User: Which surface of the target does this binder cover? The target is a carbohydrate kinase from Enterobacteriaceae, possibly just one domain, and the minibinder has 94 residues.

Target: MKFERHHEILKRLSKFGSVKVSDLSNSLNVTKETIRSDLNELARLGYLTRYHGGAFIVLDSLDTIAKK

Starting binder: SPEETQNHIDDFRILKEFIQKLLRKAPENPELALRRMVNMAANVLGDFDEKYRREVRARFDELQAKGMSAMSTLKIVYDLVMGILGRLIPELEQ

Computed backbone of the complex, before any changes:
Amino acid sequence: MKFERHHEILKRLSKFGSVKVSDLSNSLNVTKETIRSDLNELARLGYLTRYHGGAFIVLDSLDTIAKK
Amino acid sequence: SPEETQNHIDDFRILKEFIQKLLRKAPENPELALRRMVNMAANVLGDFDEKYRREVRARFDELQAKGMSAMSTLKIVYDLVMGILGRLIPELEQ
Repeated sequence: MKFERHHEILKRLSKFGSVKVSDLSNSLNVTKETIRSDLNELARLGYLTRYHGGAFIVLDSLDTIAKK
Repeated sequence: SPEETQNHIDDFRILKEFIQKLLRKAPENPELALRRMVNMAANVLGDFDEKYRREVRARFDELQAKGMSAMSTLKIVYDLVMGILGRLIPELEQ
């Protein structure tokens, strides 16, 4: 489930460029703390950039959808 | 609260950096850059005050209804968002 959740987060980032903790928590039916933990881990791995309310896609290339 | 205010200021600065990058990268794929700028701005500004989410999306919708190109729309949305940030950041830092 965690890996499926991370995949969905990255898919939305690729499509929309940003995600919100509140939106992910509601749509994936998990706590905001779980989403924050997911986003922090994905940021540490280099997949996204954190802001306090969510995350932005890494802008190495507009076409990138995976870890660099 | 002071912590919440600082979080918004920090997020506004991050937004500013990202949309400047989007504008520079826009010629590679203007439609993607536009979609990302609108979404990023709506999310960050809307978390502060919903009226800004509505303003950004309304301006985007208006320009698209006129048939404006993605690049021209991007420049106008960029100027709108930078204008909003230019007022909000100094007001909140006081």

Advisor: Mainly through its first two helices, it covers target residues S14 to K20, a loop stretch including Y51, H52, F56 and L59, and helical L62. All structures and binding effects here, however plausible, are computed rather than measured.

User: Does changing the binder's N to I at position 39 weaken binding?

Advisor: Yes, it is predicted to. In helix 2, N39 hydrogen-bonds to the backbone of target F16. Isoleucine still touches F16 but cannot make that bond, which may explain the loss.

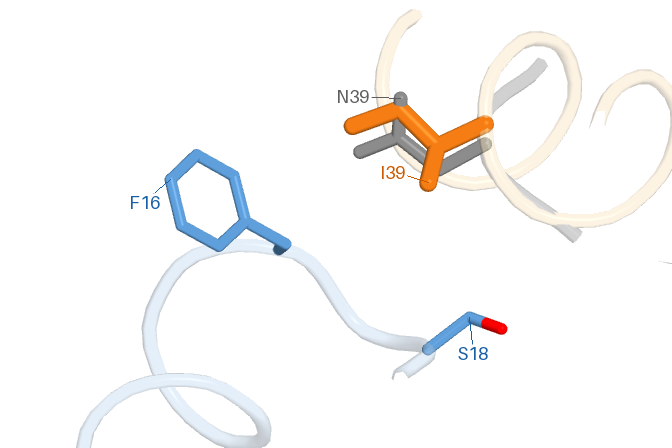
N to I at position 39 near target F16 and S18, with the old side chain gray, the new one orange and target residues blue. These views use one predicted model apiece and draw its polar contacts as dashes; the text goes by what most predictions agree on, which may be fewer bonds.

User: Weaker or stronger: the binder with M to R at position 40?

Advisor: Far weaker, as modelled. M40, in helix 2, rests against target G17 and F56. The arginine variant cannot be placed reliably, but a charge probably suits this nonpolar spot poorly.

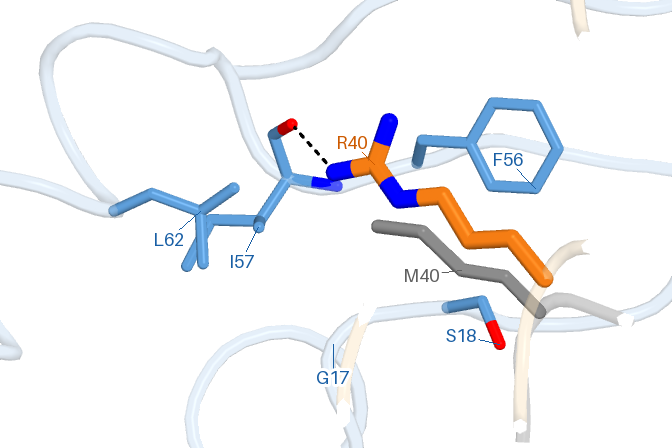
M to R at position 40, near target G17 and F56.

User: Quick sanity check on M to I at position 40: gain, loss, or wash?

Advisor: A predicted loss. Isoleucine still meets target G17 and F56, while binder F18 leaves target T49. Its branched shape may fit less well than flexible methionine.

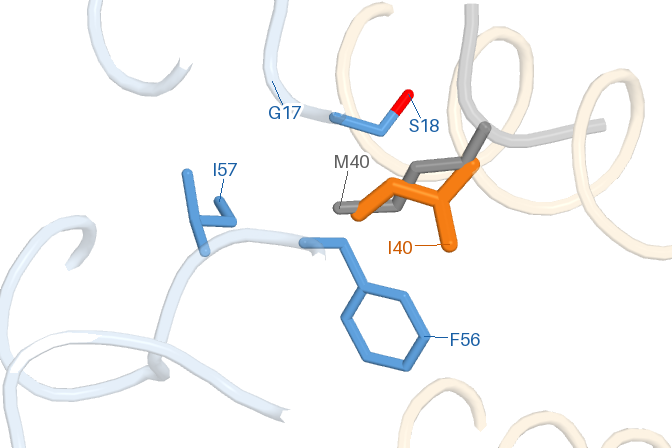
M to I at position 40, near target G17 and F56.

User: Does R to E at position 35 weaken binding?

Advisor: No, predicted binding looks unaffected. R35, in helix 2, only grazes target K15 and F16, and glutamate lies against F16. This edge seems to tolerate either charge. The start remains the incumbent, the design to beat.

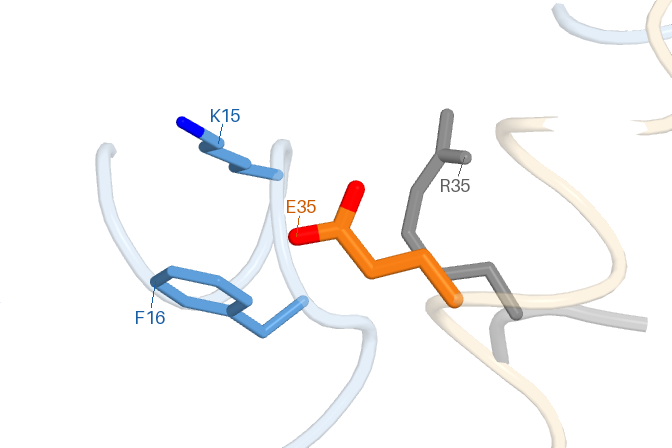
R to E at position 35, beside target K15 and F16.

User: Weaker or stronger with I to D at position 14?

Advisor: Weaker, by prediction. In helix 1, I14 contacts target Y51 and F56, whereas aspartate reaches only F56. A short, charged side chain is probably a poor partner for those rings.

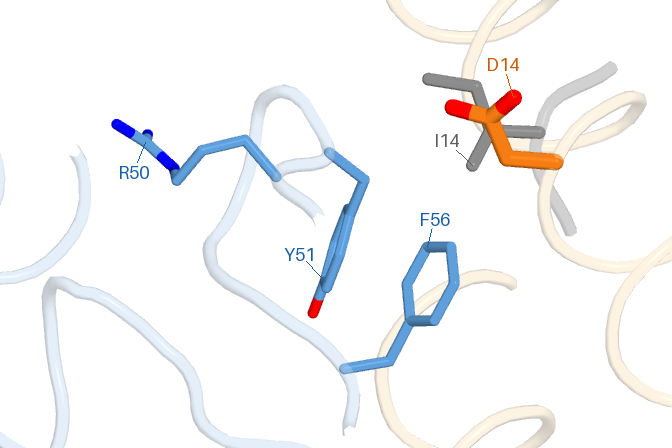
I to D at position 14, beside target Y51 and F56.

User: D to Y at position 11: gain, loss, or wash?

Advisor: A large predicted loss. D11, in helix 1, sits against target Y51 and H52 and hydrogen-bonds to the H52 backbone. The variant has no trustworthy bound arrangement; tyrosine may be too bulky to stand in.

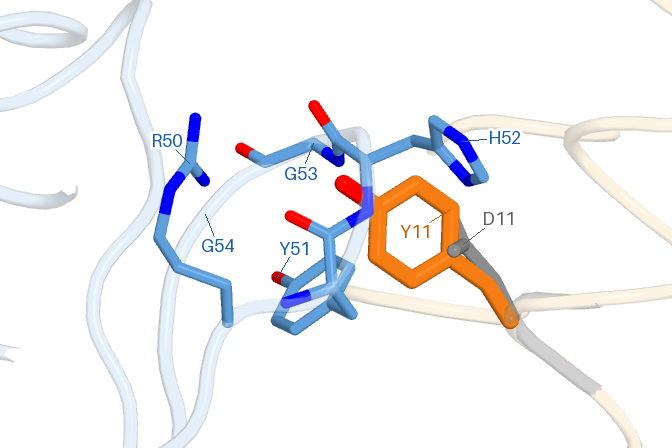
D to Y at position 11, overlaid on the earlier design's pose near target Y51 and H52.

User: Does N to E at position 7 weaken binding?

Advisor: Yes, in the prediction. Both side chains touch and hydrogen-bond to target H52 from helix 1, so the contacts do not explain the drop.

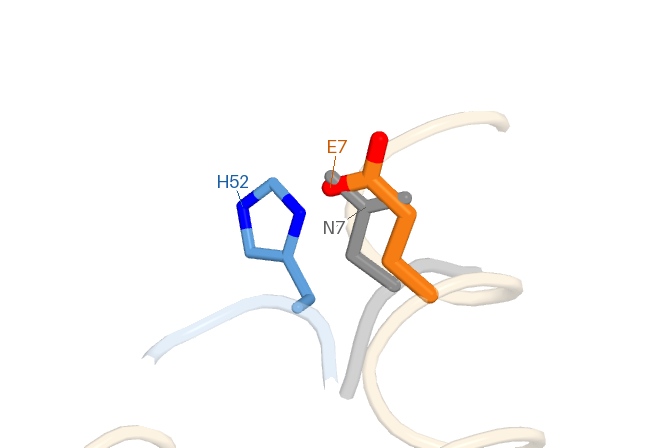
N to E at position 7, beside target H52.

User: Weaker or stronger: the binder with I to V at position 19?

Advisor: Stronger, as computed, and this variant becomes the incumbent. Neither residue keeps in contact with the target, but binder L15, also in helix 1, now meets target F56. The smaller valine may let the helix settle differently.

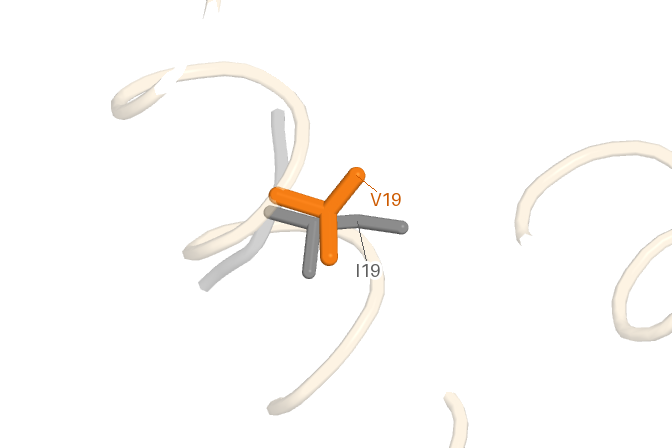
I to V at position 19, with no target residue close enough to show.

User: Quick check on M to Q at position 40: gain, loss, or wash?

Advisor: A large computed loss. The incumbent's methionine touches target G17, F56 and I57. Glutamine keeps F56 but shifts toward target Y51 and S18, hydrogen-bonding to the latter, while binder D10, I14 and L15 lose contacts. A new polar bond apparently cannot replace methionine's fit.

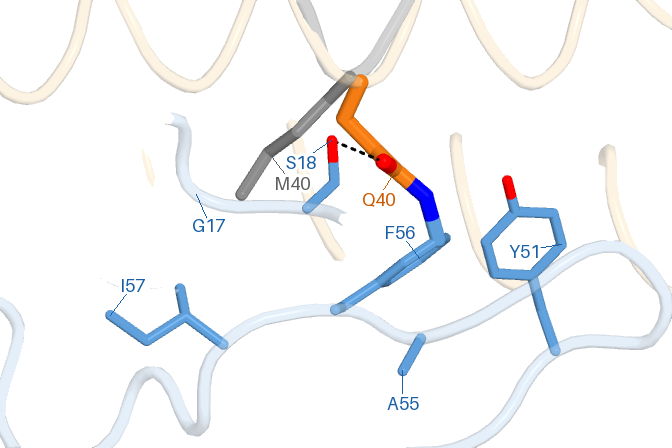
M to Q at position 40, among target G17, S18, Y51 and F56.

User: Does F to H at position 18 weaken binding?

Advisor: No, it strengthens predicted binding and is carried forward. From helix 1, phenylalanine contacts target T49 and F56 through L59. Histidine keeps T49, F56 and L59 and hydrogen-bonds to the backbone of target I57, so a polar ring may suit this loop. Binder R35 also gains a bond to the backbone of target K15.

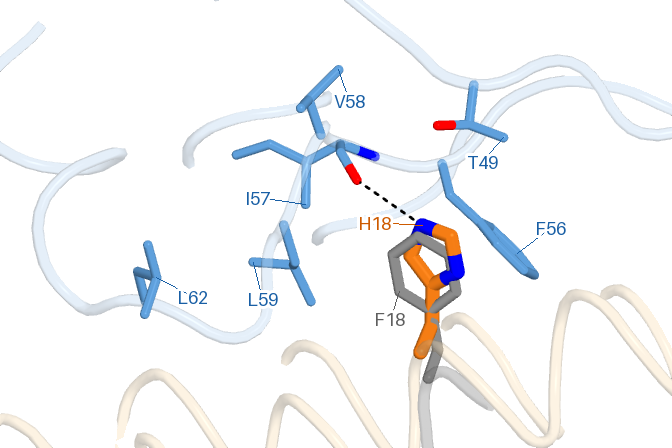
F to H at position 18, near target T49, F56, I57 and L59.

User: Weaker or stronger with L to Y at position 22?

Advisor: Weaker, as modelled. L22, in helix 1, leans on target L59. Tyrosine also reaches target L62, but binder L15, R35 and M40 lose contacts, suggesting that its bulk disturbs the fit elsewhere.

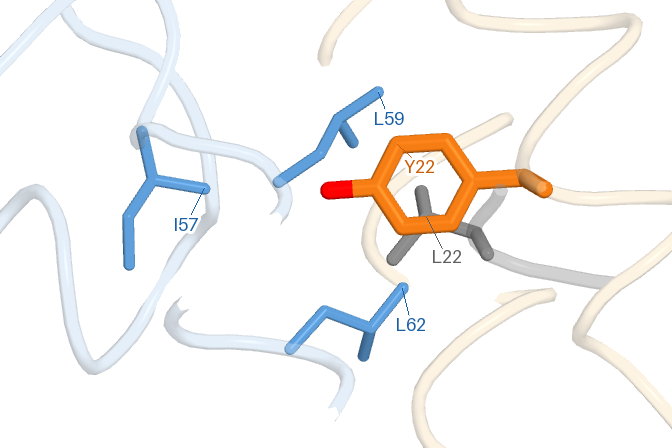
L to Y at position 22, beside target L59 and L62.

User: And L to R at position 22: gain, loss, or wash?

Advisor: A predicted loss. Arginine keeps target L59 and adds a salt bridge to target D60, but binder H18 and K21 both leave L59, and H18 also leaves target T49. The charge pair seems not to repay the lost packing.

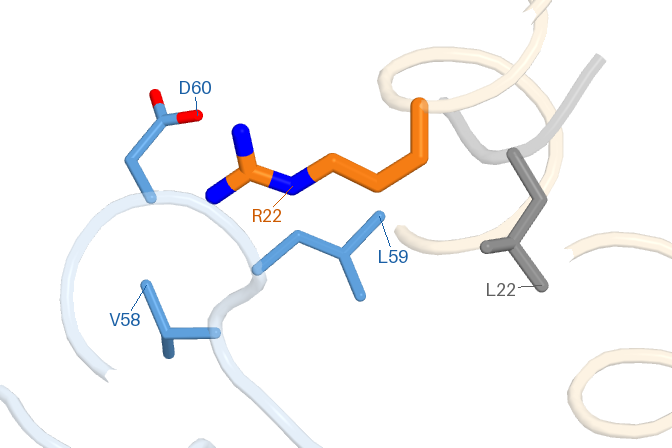
L to R at position 22 near target L59 and D60, with the old binder overlaid on the new pose.

User: Does H to Q at position 18 weaken binding?

Advisor: Yes, it is expected to. Glutamine retains target F56 and L59 but loses T49 and the bond to the I57 backbone. Polarity alone appears insufficient, and the ring's shape probably matters.

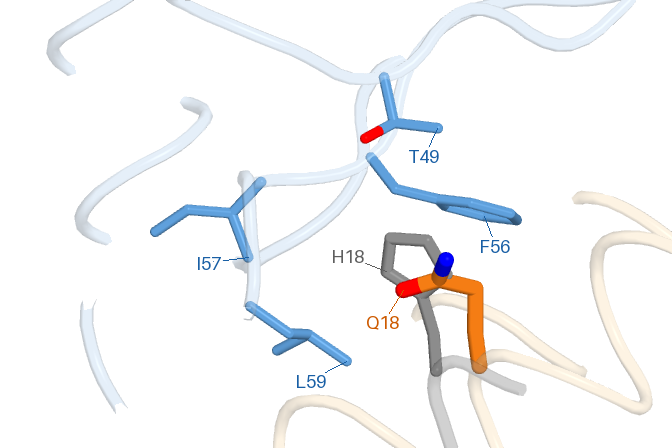
H to Q at position 18, near target T49, F56, I57 and L59.

User: Weaker or stronger: the binder with R to F at position 36?

Advisor: Stronger in the prediction, making this the incumbent. From helix 2, arginine bonds to the backbone of target S14 and touches F16, G17 and I57. Phenylalanine gives up the bond but lies against all of these, plus target L59, L62 and I65. Covering this largely hydrophobic patch plausibly drives the gain. Binder K25 and E28 also gain bonds to the target backbone.

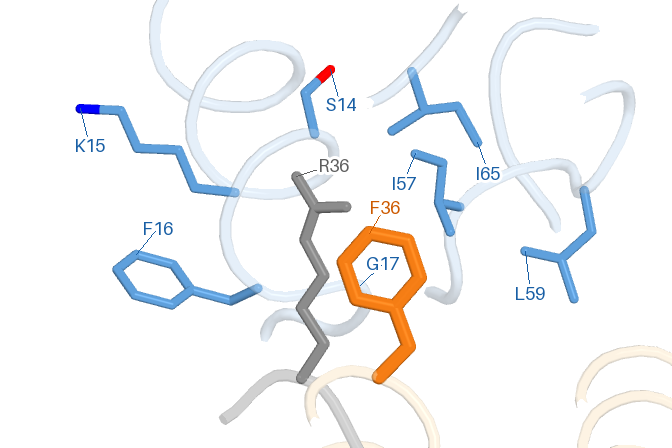
R to F at position 36, among target S14, F16, I57, L59 and I65.

User: Quick sanity check on F to Y at position 36: gain, loss, or wash?

Advisor: A computed wash, so F36 stays. Tyrosine keeps the same neighbors and restores the bond to the backbone of target S14, suggesting that the ring does most of the work.

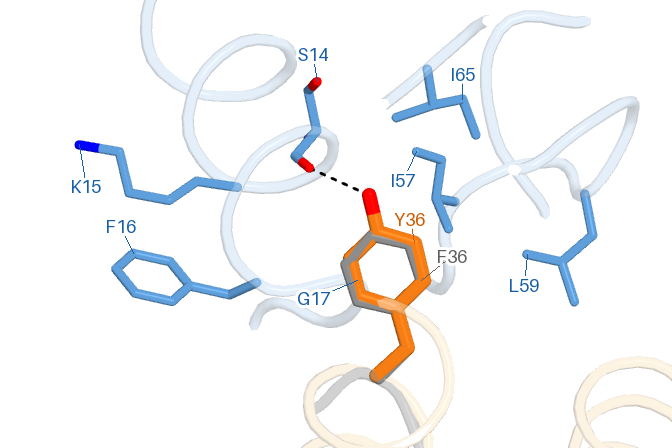
F to Y at position 36, among target S14, F16, I57, L59 and I65.

User: Does N to S at position 7 weaken binding?

Advisor: No, modelled binding is about the same, and N7 stays. Serine touches target H52 without asparagine's hydrogen bonds, so those bonds appear dispensable.

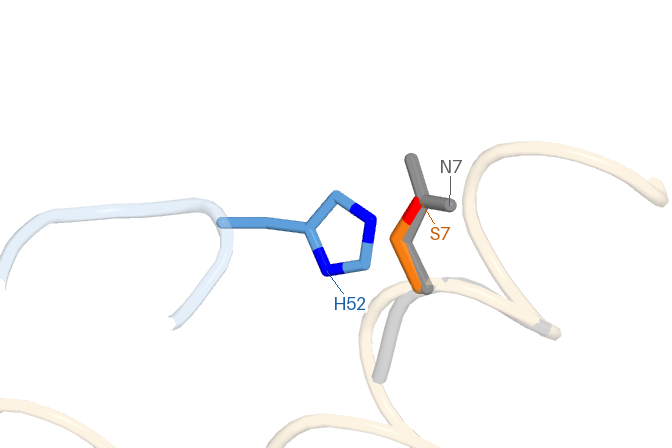
N to S at position 7, beside target H52.

User: Weaker or stronger with D to W at position 11?

Advisor: Far weaker, by prediction. Tryptophan still touches target Y51 and H52 but loses aspartate's hydrogen bonds to H52, and binder N7 loses its hold there too. As with tyrosine, a large ring seems unable to replace a small hydrogen-bond acceptor.

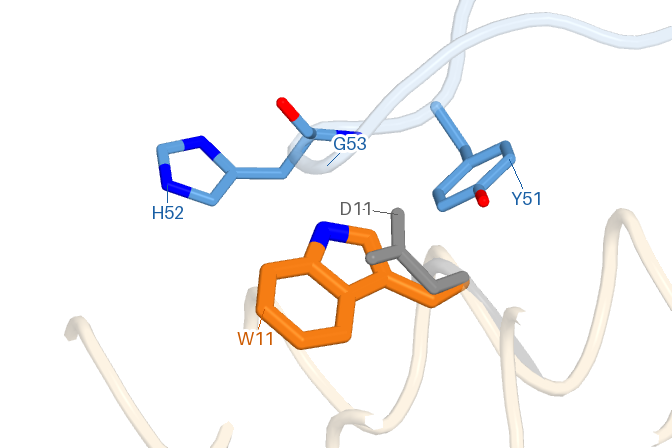
D to W at position 11, beside target Y51, H52 and G53.

User: Which design ranks best overall?

Advisor: The one combining I to V at position 19, F to H at position 18 and R to F at position 36. Its predicted binding is far better than the start's, and its interface is modelled with confidence.

Final binder: SPEETQNHIDDFRILKEHVQKLLRKAPENPELALRFMVNMAANVLGDFDEKYRREVRARFDELQAKGMSAMSTLKIVYDLVMGILGRLIPELEQ

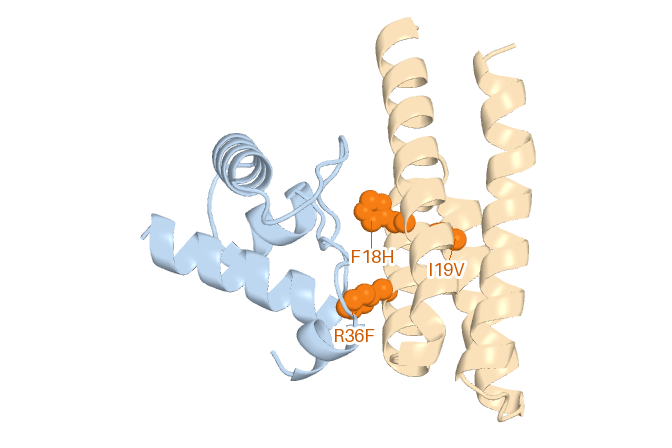
The final complex, with the target pale blue, the binder pale orange and side chains that differ from the start as orange spheres.

User: What does this target want from a binder?

Advisor: The predictions favor keeping binder D11 for hydrogen bonds to target H52, flexible nonpolar M40 against target G17 and F56, and hydrophobic I14 against target Y51 and F56. They favor phenylalanine or tyrosine at position 36 over the target's hydrophobic patch, and asparagine at 39 for the backbone of target F16. Histidine does best of those tried at 18, although its bond to target I57 is absent from the final model. Leucine suits 22, and valine at 19 seems to help indirectly. Position 35 tolerates glutamate, and 7 tolerates serine.

They argue against large rings at 11, aspartate at 14, glutamate at 7, glutamine at 18, isoleucine at 39, the longer tyrosine or arginine at 22, and charged, polar or branched replacements at 40. On this surface, they tend to favor preserving the packing around target F56 and L59 over adding a single polar contact.